# Reshaping a nanobody against a Cryptosporangium response regulator

The target is a response regulator receiver domain-containing protein from Cryptosporangium.

Target sequence: MTDGGGATGRSRRVLIVEDQPDLAALFTLQLQALGWRVDQVGTEAEAIQIAATEPPDAIIIDTLIPAADGQPLIDRLRAELAGRPCRLIISTIYEPSDFAGVDVDAVLTLPHHRAALEYALLAS

Starting nanobody, numbered sequentially along the chain: DVQLQASGGGSVQAGGSLRLSCVASQNLFRFFLGGWYRQVPGSQRERVALIFDDDTLFAGSVEGRFTISRDNAKNSIYLQMNNLKPEDSAVYYCRAYKKHEYWGQGTQVTVSS

Here is the predicted structure of the unmutated complex.
Amino acid sequence: MTDGGGATGRSRRVLIVEDQPDLAALFTLQLQALGWRVDQVGTEAEAIQIAATEPPDAIIIDTLIPAADGQPLIDRLRAELAGRPCRLIISTIYEPSDFAGVDVDAVLTLPHHRAALEYALLAS
Amino acid sequence: DVQLQASGGGSVQAGGSLRLSCVASQNLFRFFLGGWYRQVPGSQRERVALIFDDDTLFAGSVEGRFTISRDNAKNSIYLQMNNLKPEDSAVYYCRAYKKHEYWGQGTQVTVSS
């Protein structure tokens, strides 16, 4: 007896790893406009904890720099996600080629348009 | 050497308008987060308005009254402030952020009742 159209499904969740509050606010605006529920943490350690305890459908990481090896973070996040589907995206002021050795689903150079962000979140 | 120059402040009566300008010495605002912040003595700076690419965000207390825009040809951002209230009185600072953070020197806005 519940055949009526109705309640929307759960919004997909995205976690932003961003230590600058104003950038986090703008990313949240962009993602909410695309229909996502947005959580934010300021550190990679917090992101690992969330991946383990309340895994999101996507993680956008704005804390990596080219001089540091980002692959250990990515490996740790995938391990904590334990095979659950989750797109891992680097958001950066650097060139995508600077992260070519890091196994993520997309690299976006700031500033990104809403369309590019949507594509990165949904492409496979 | 990058510098931001804020201007356009002044004294107005409540209900009035002002337009603040922030000019960068280099082409910053095309690619940087741009913003306006304000501070009254004894308080921390608070966010007023942000612009990043085509997206904008405003503090709740100014939404609907203030608008922000960017002119990449002039390396500038602007804050249009309409229907001003005495509680909008503050020093207004512009900011540009990407890898590095740059602040203008501030411009005083005073709104009398």
């Amino acid at each position: 007896m519940t055949d009526g159209g109705g309640a929307t499904g759960r919004s997909r969740r995205v976690l932003i790893v961003e230590d600058q509050p104003d950038l986090a606010a703008l990313f949240t605006l962009q993602l909410q406009a695309l229909g996502w529920r947005v959580d934010q943490v300021g550190t990679e350690a917090e992101a690992i904890q969330i991946a383990a305890t309340e895994p999101p459908d996507a993680i956008i990481i704005d804390t990596l720099i080219p001089a540091a090896d980002g692959q250990p973070l990515i490996d740790r996040l995938r391990a904590e996600l334990a095979g659950r589907p989750c797109r891992l995206i680097i958001s950066t002021i650097y060139e995508p080629s600077d992260f070519a050795g890091v196994d993520v689903d997309a690299v976006l150079t700031l500033p990104h348009h809403r369309a590019a962000l949507e594509y990165a979140l949904l492409a496979s | 050497d990058v510098q931001l120059q804020a201007s356009g402040g002044g004294s107005v009566q409540a209900g009035g308008s002002l337009r603040l300008s922030c000019v960068a010495s280099q082409n910053l605002f095309r690619f940087f987060l741009g913003g306006w912040y304000r501070q009254v003595p004894g308080s921390q700076r608070e966010r007023v308005a942000l612009i990043f690419d085509d997206d904008t965000l405003f503090a709740g207390s100014v939404e609907g009254r203030f608008t922000i825009s960017r002119d990449n040809a002039k390396n500038s951002i602007y804050l249009q402030m309409n229907n001003l209230k005495p509680e909008d009185s503050a020093v207004y600072y512009c900011r540009a952020y990407k890898k590095h953070e740059y602040w203008g020197q501030g411009t005083q806005v005073t709104v009398s009742s």

All structures and binding outcomes here are computed predictions, not measurements.

## CDR1, CDR2 and the target loop around P111

The F32P mutant should bind the target more avidly than the starting design. In the binder's CDR1, F32 has no stable contact with the target, whereas proline rests against target L110. Binder F52 also reaches target H112, while binder L33 lets go of target D22. Proline's compact, rigid ring may both suit the leucine surface and steady the loop. This mutant becomes the incumbent, the best design so far.

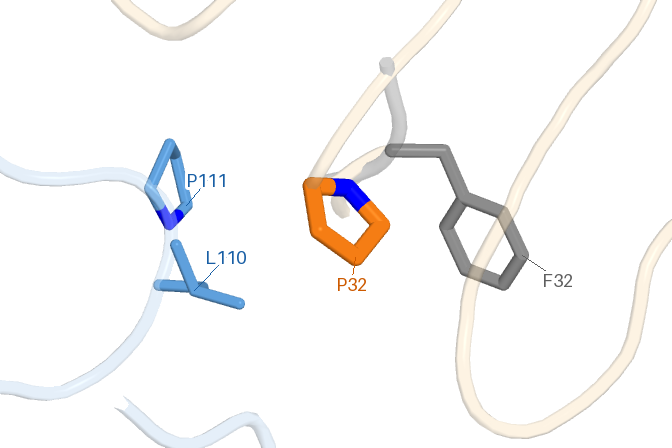
F32P beside target L110 and P111, with the old side chain in gray, the new one in orange and target residues in blue. These views use one predicted model apiece and draw its polar contacts as dashes; the text follows the consensus of the predictions, so the two can differ.

I'd call D53A a predicted winner for binding. In CDR2, aspartate lies against target P111, H112 and H113 and hydrogen-bonds to H113. Alanine keeps the packing on P111 and H113, and the binder's neighboring D54 now supplies a hydrogen bond to H113. A methyl group may sit more comfortably against these rings than a carboxylate, which is costly to shield from water. D53A is carried forward.

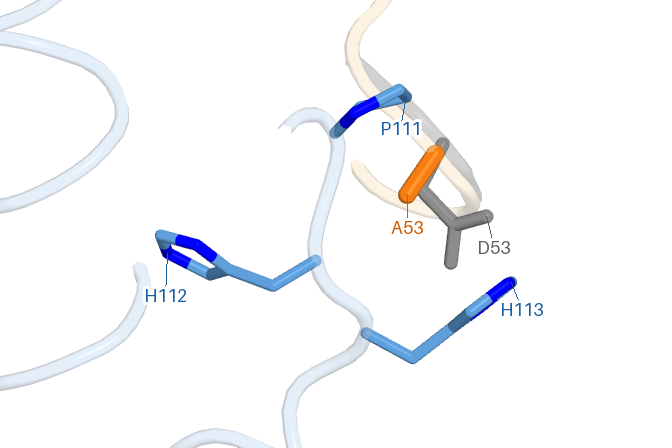
D53A with target P111, H112 and H113.

Introduced into this binder, L28I is expected to be a neutral change. Neither isomer makes a lasting target contact from this CDR1 position. Binder P32 loses its contact with target L110, at little apparent cost, and the incumbent keeps L28.

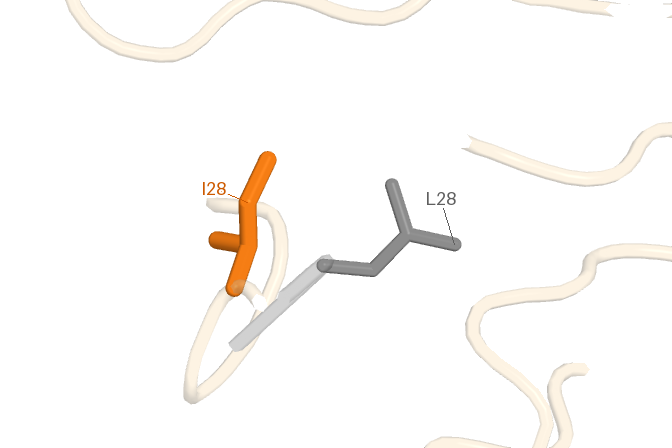
L28I, with the old binder laid onto the new pose and no target residue close enough to draw.

## The target helix from D22 to Q30 and the loop at I93

The model suggests that L50S with D54N leaves affinity far lower than before. In the incumbent's CDR2, L50 lies against target D22 and L26, and D54 hydrogen-bonds to target H113. The mutant cannot be placed reliably on the target, so its contacts are unknown. Serine removes most of a hydrophobic side chain and asparagine removes a charge, but this pair cannot tell us which matters. Both are discarded.

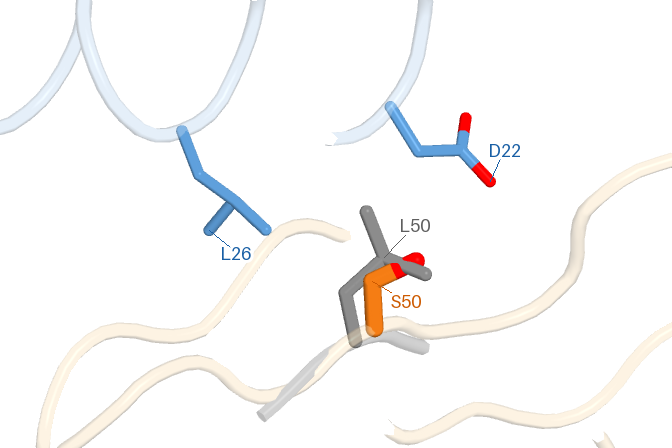
L50S with target D22 and L26.

With F52G and Y97Q together, the predicted affinity of the binder rises. The CDR2 phenylalanine covers target L23, L26, F27, Q30 and L110 through H112, while glycine only grazes L26 and P111. In CDR3, tyrosine leans on target Q20 and L23, while glutamine just brushes Q20.

The gains lie elsewhere. Binder R30 forms a hydrogen bond to the backbone of target I93 and a salt bridge with E95, and binder P32 reaches target L23. Meanwhile, binder L33 leaves target L23, and binder K99 leaves target I93 and Y94. Removing the aromatic bulk may let CDR1 settle into a better position, though neither substitution can be credited alone. The double mutant is the new incumbent.

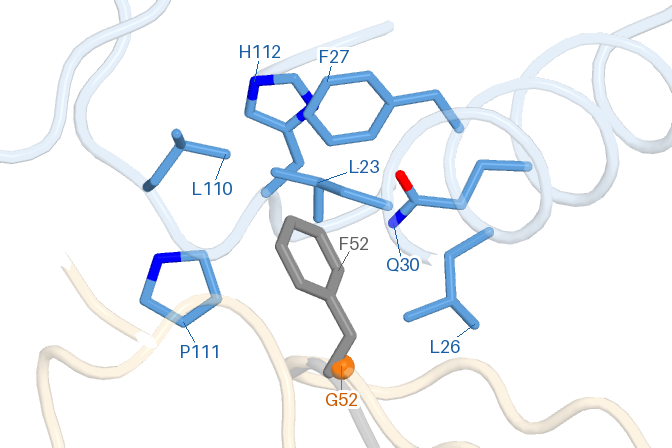
F52G with target L23, L26, F27, Q30, L110, P111 and H112.

When introduced into this binder, K98R has essentially no predicted effect on binding. The CDR3 lysine lies against target I93. Arginine does the same and adds a hydrogen bond to that residue's backbone, which may only repay the cost of displacing water. Either long, positive side chain appears to serve, and K98 stays.

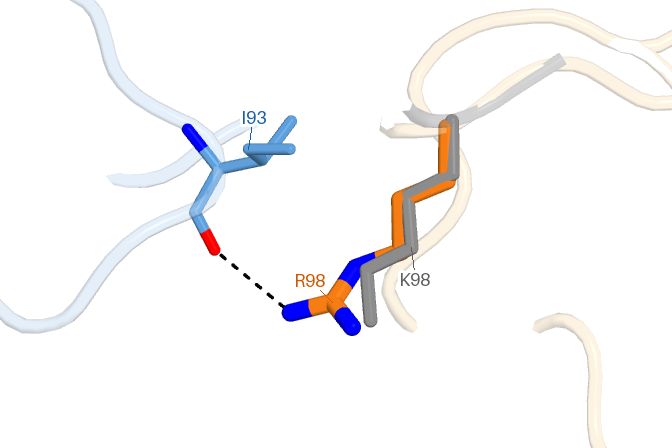
K98R beside target I93.

The L50R and G52P mutant should bind far less avidly than the incumbent. No dependable pose emerges to compare with L50's packing on target D22 and L26, or G52's light touch on L26 and P111. Arginine might look like a partner for D22, but binder R47 and R95 already form salt bridges there. Proline also restricts the CDR2 backbone. Either could be responsible, and neither is kept.

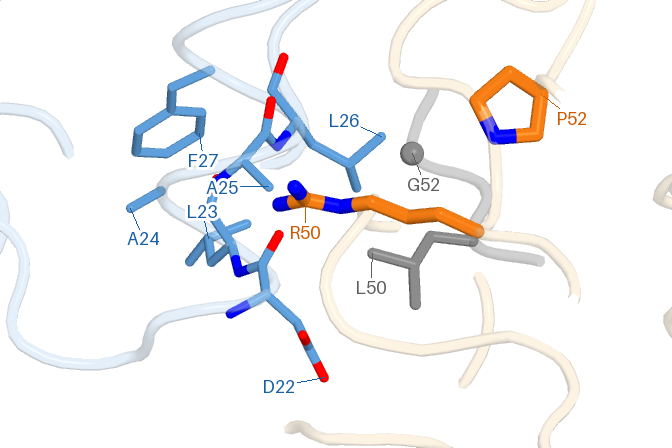
L50R and G52P laid onto the earlier design's pose, with target residues D22 through F27.

I'd call L50Q a heavy loser for predicted binding. This substitution alone leaves the model without a trustworthy pose. Glutamine is close to leucine in size but ends in a polar amide, which suggests that the spot against target D22 and L26 needs more than bulk: a nonpolar surface probably matters. The incumbent stands.

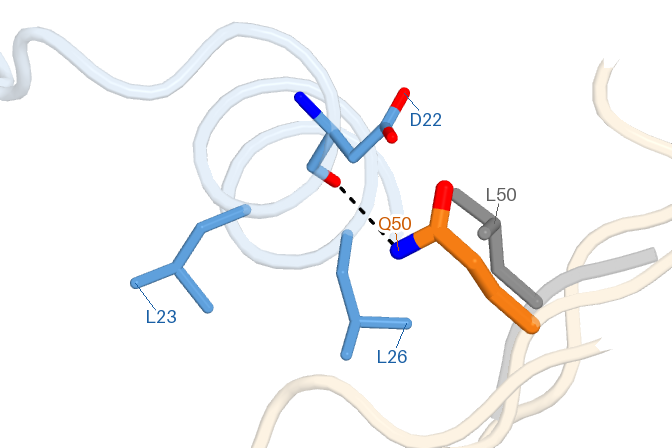
L50Q with target D22, L23 and L26.

Introduced into this binder, G52L is a predicted setback. Leucine fills out glycine's faint contacts, packing against target L23, L26, F27 and P111. Binder L33 regains target L23, and binder D55 reaches target L29. However, binder R30 loses its bonds to target I93 and E95, and binder P32 leaves target L23. This resembles the arrangement with phenylalanine, supporting the idea that bulk at 52 keeps CDR1 from its preferred position. Glycine is retained.

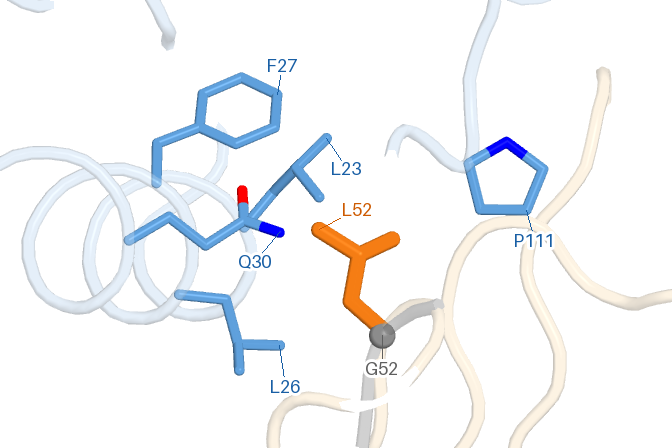
G52L with target L23, L26, F27, Q30 and P111.

The model suggests that L33A with L50K lowers affinity sharply. Both binder leucines, in CDR1 and CDR2 respectively, lie against target L26, and L50 also meets D22. The mutant's pose is too uncertain to read contacts from. Shortening one leucine and replacing the other with a charge plausibly strips L26 of its hydrophobic cover, although their separate effects are unknown. The pair is dropped.

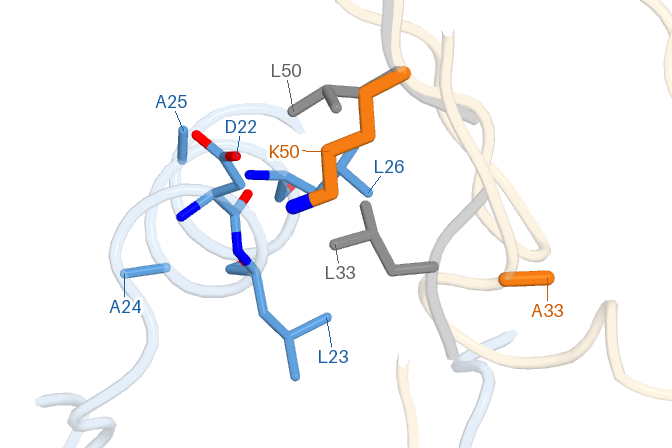
L33A and L50K laid onto the earlier design's pose, with target residues D22 through L26.

## CDR1 and CDR2 between target L26, I93 and P111

With F31Q, the computed affinity falls steeply. This CDR1 phenylalanine only skims target P111, and glutamine skims P111 and I93. The larger changes are indirect: binder R30 loses its bonds to target I93 and E95, and binder K98 comes away from I93. New contacts, from binder Y37 to target D22 and from binder D54 to target H113 and the R114 backbone, do not compensate. F31 may support the shape of its loop, and it stays.

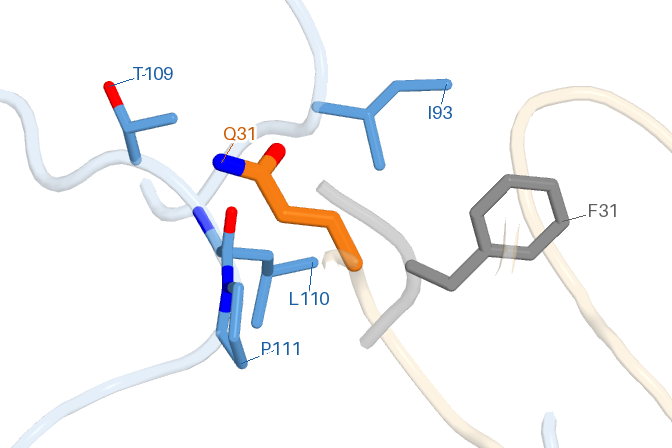
F31Q with target I93, T109, L110 and P111.

When introduced into this binder, G52T is expected to leave binding about the same. Threonine rests on target L26, which glycine hardly reaches. Binder Y37 adds packing on target D22, and binder D55 on target L29. Unlike leucine, threonine leaves binder R30's bonds intact, so position 52 seems to have room for a small side chain. The incumbent keeps glycine.

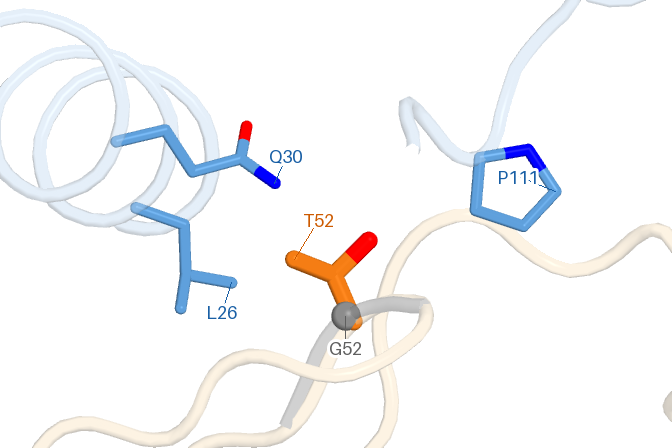
G52T with target L26, Q30 and P111.

The F31K mutant should bind much less avidly than the incumbent. Lysine makes only glancing contact with target I93, L110 and P111, much as phenylalanine does with P111. Binder L33 gains target L23, but binder P32 leaves target I93, and R30 again loses its bonds to I93 and E95. That a neutral and a charged polar replacement both disturb R30 suggests the aromatic ring helps organize CDR1. F31K is set aside.

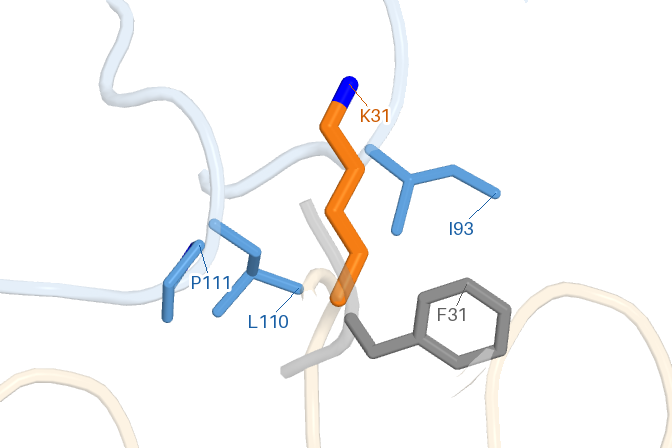
F31K with target I93, L110 and P111.

I'd call R30Q a loser for predicted binding. The binder's arginine hydrogen-bonds to the target's I93 backbone, forms a salt bridge with E95 and lies against T109. Glutamine, shorter and uncharged, keeps none of this and merely brushes target L110 and P111. A new hydrogen bond from binder D54 to the backbone of target R114 does not make up the difference. Arginine's reach and charge both seem useful, and R30 remains.

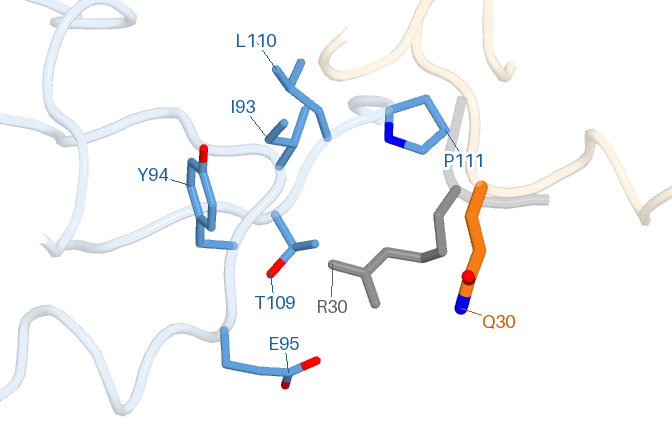
Binder R30Q with target I93, Y94, E95, T109, L110 and P111.

## The helix face and its flanking loops

Introduced into this binder, L57I is a neutral change in the model. The CDR2 leucine touches target A25, and isoleucine extends that contact to L26 and L29 on the same helix. Both offer a suitably nonpolar surface, and the contacts do not explain why the broader footprint brings no gain. L57 is kept.

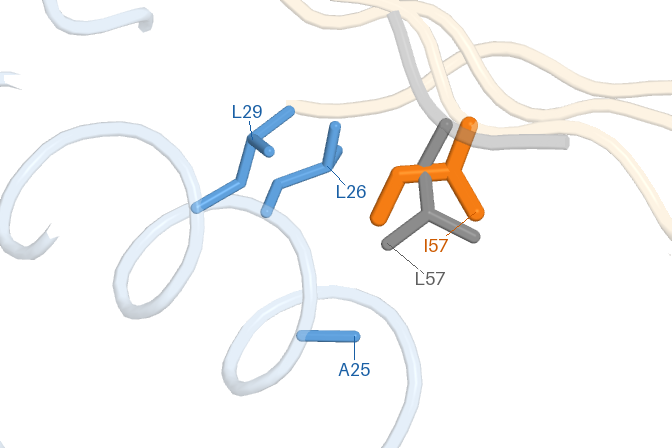
L57I with target A25, L26 and L29.

The model suggests that K98V leaves affinity far lower than before. Valine might seem a natural partner for target I93, but it scarcely reaches the residue that lysine lies against. Binder R30 loses its hydrogen bond to the I93 backbone, and binder P32 leaves target L23, although binder K99 picks up I93 and binder L33 picks up target D22. Since arginine is tolerated, position 98 probably needs length, positive charge or both. The incumbent is unchanged.

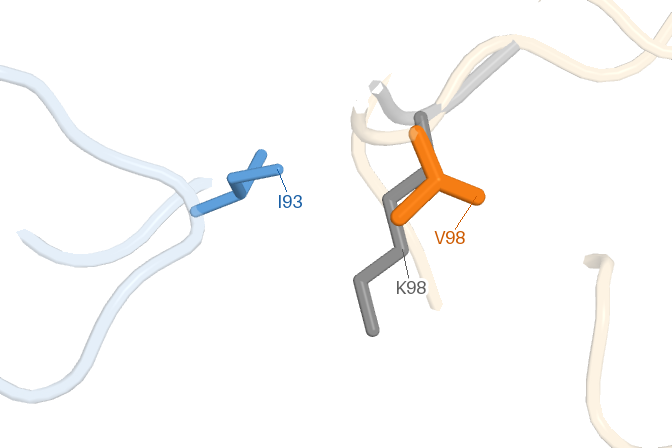
K98V beside target I93.

With L50M, the expected affinity drops sharply. Methionine keeps leucine's contact with target D22 but loses the one with L26. Being hydrophobic is apparently not enough: leucine's branched tip may fit against L26 in a way that the unbranched, flexible methionine does not. That reading also fits the losses in the other position 50 mutants. Leucine stays.

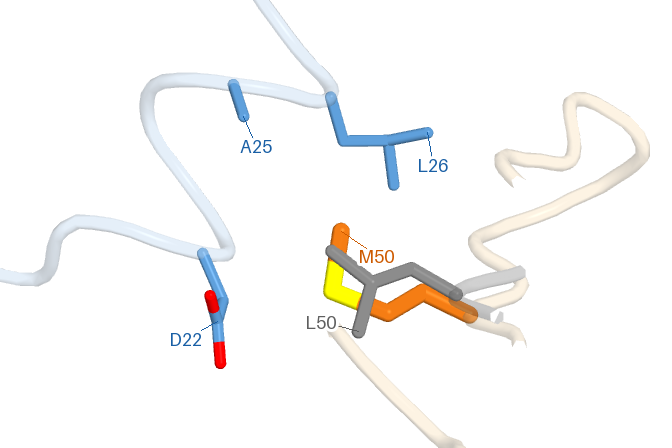
L50M with target D22, A25 and L26.

When introduced into this binder, D54A has little or no predicted effect on binding. By now this CDR2 aspartate only grazes target H113 and R114, and alanine has no persistent contact. The carboxylate seems dispensable in the incumbent, but removing it gains nothing, so D54 remains.

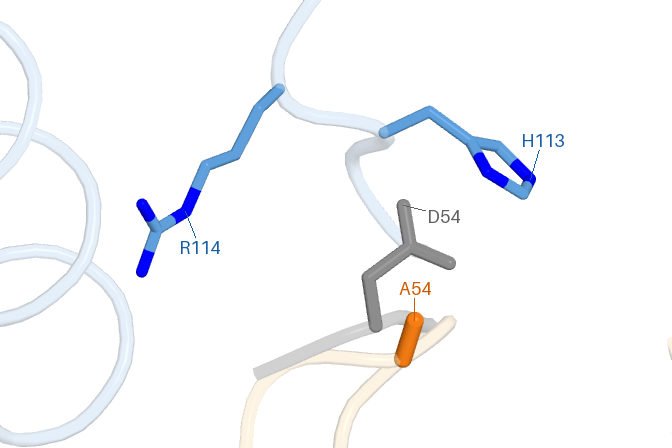
D54A with target H113 and R114.

## What the target asks of a binder

The best design overall carries F32P, D53A, F52G and Y97Q. Its interface is modelled with confidence, and it is predicted to bind far better than the starting nanobody.

Final sequence: DVQLQASGGGSVQAGGSLRLSCVASQNLFRFPLGGWYRQVPGSQRERVALIGADDTLFAGSVEGRFTISRDNAKNSIYLQMNNLKPEDSAVYYCRAQKKHEYWGQGTQVTVSS

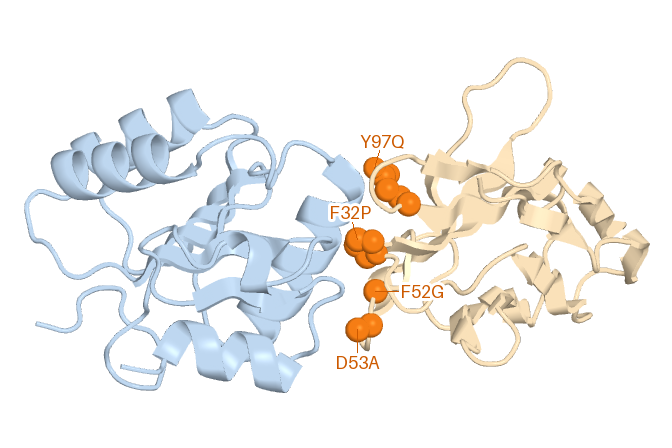
The final complex, with the target in pale blue, the binder in pale orange and side chains that differ from the start as orange spheres.

On the target helix, the predictions favor nonpolar cover for L26 from binder L33 and L50. Position 50 is especially demanding, since every mutant that replaces its leucine fares far worse. Binder 57 accepts leucine or isoleucine beside target A25. Target D22 takes salt bridges from binder R47 and R95 and a hydrogen bond from Y37, while binder D55 pairs with target Q30 and R114. These polar contacts persist in the final model, but no substitution tests them directly.

Along the target loops, the predictions favor arginine at binder 30 to reach the I93 backbone and E95, with phenylalanine beside it at 31. They also favor proline at 32 against target L23, I93 and L110, alanine at 53 against P111 and H113, and lysine or arginine at 98 against I93. Position 52 does best when small, as glycine or threonine. Glutamine at 97 is supported only as part of its pair with G52.

The changes to avoid, by these predictions, are replacing L50, putting polar side chains at 31, shortening the basic residues at 30 or 98, and adding bulk at 52. Extra contacts at one position can cost more useful ones elsewhere, so judge each substitution by what happens across the whole interface.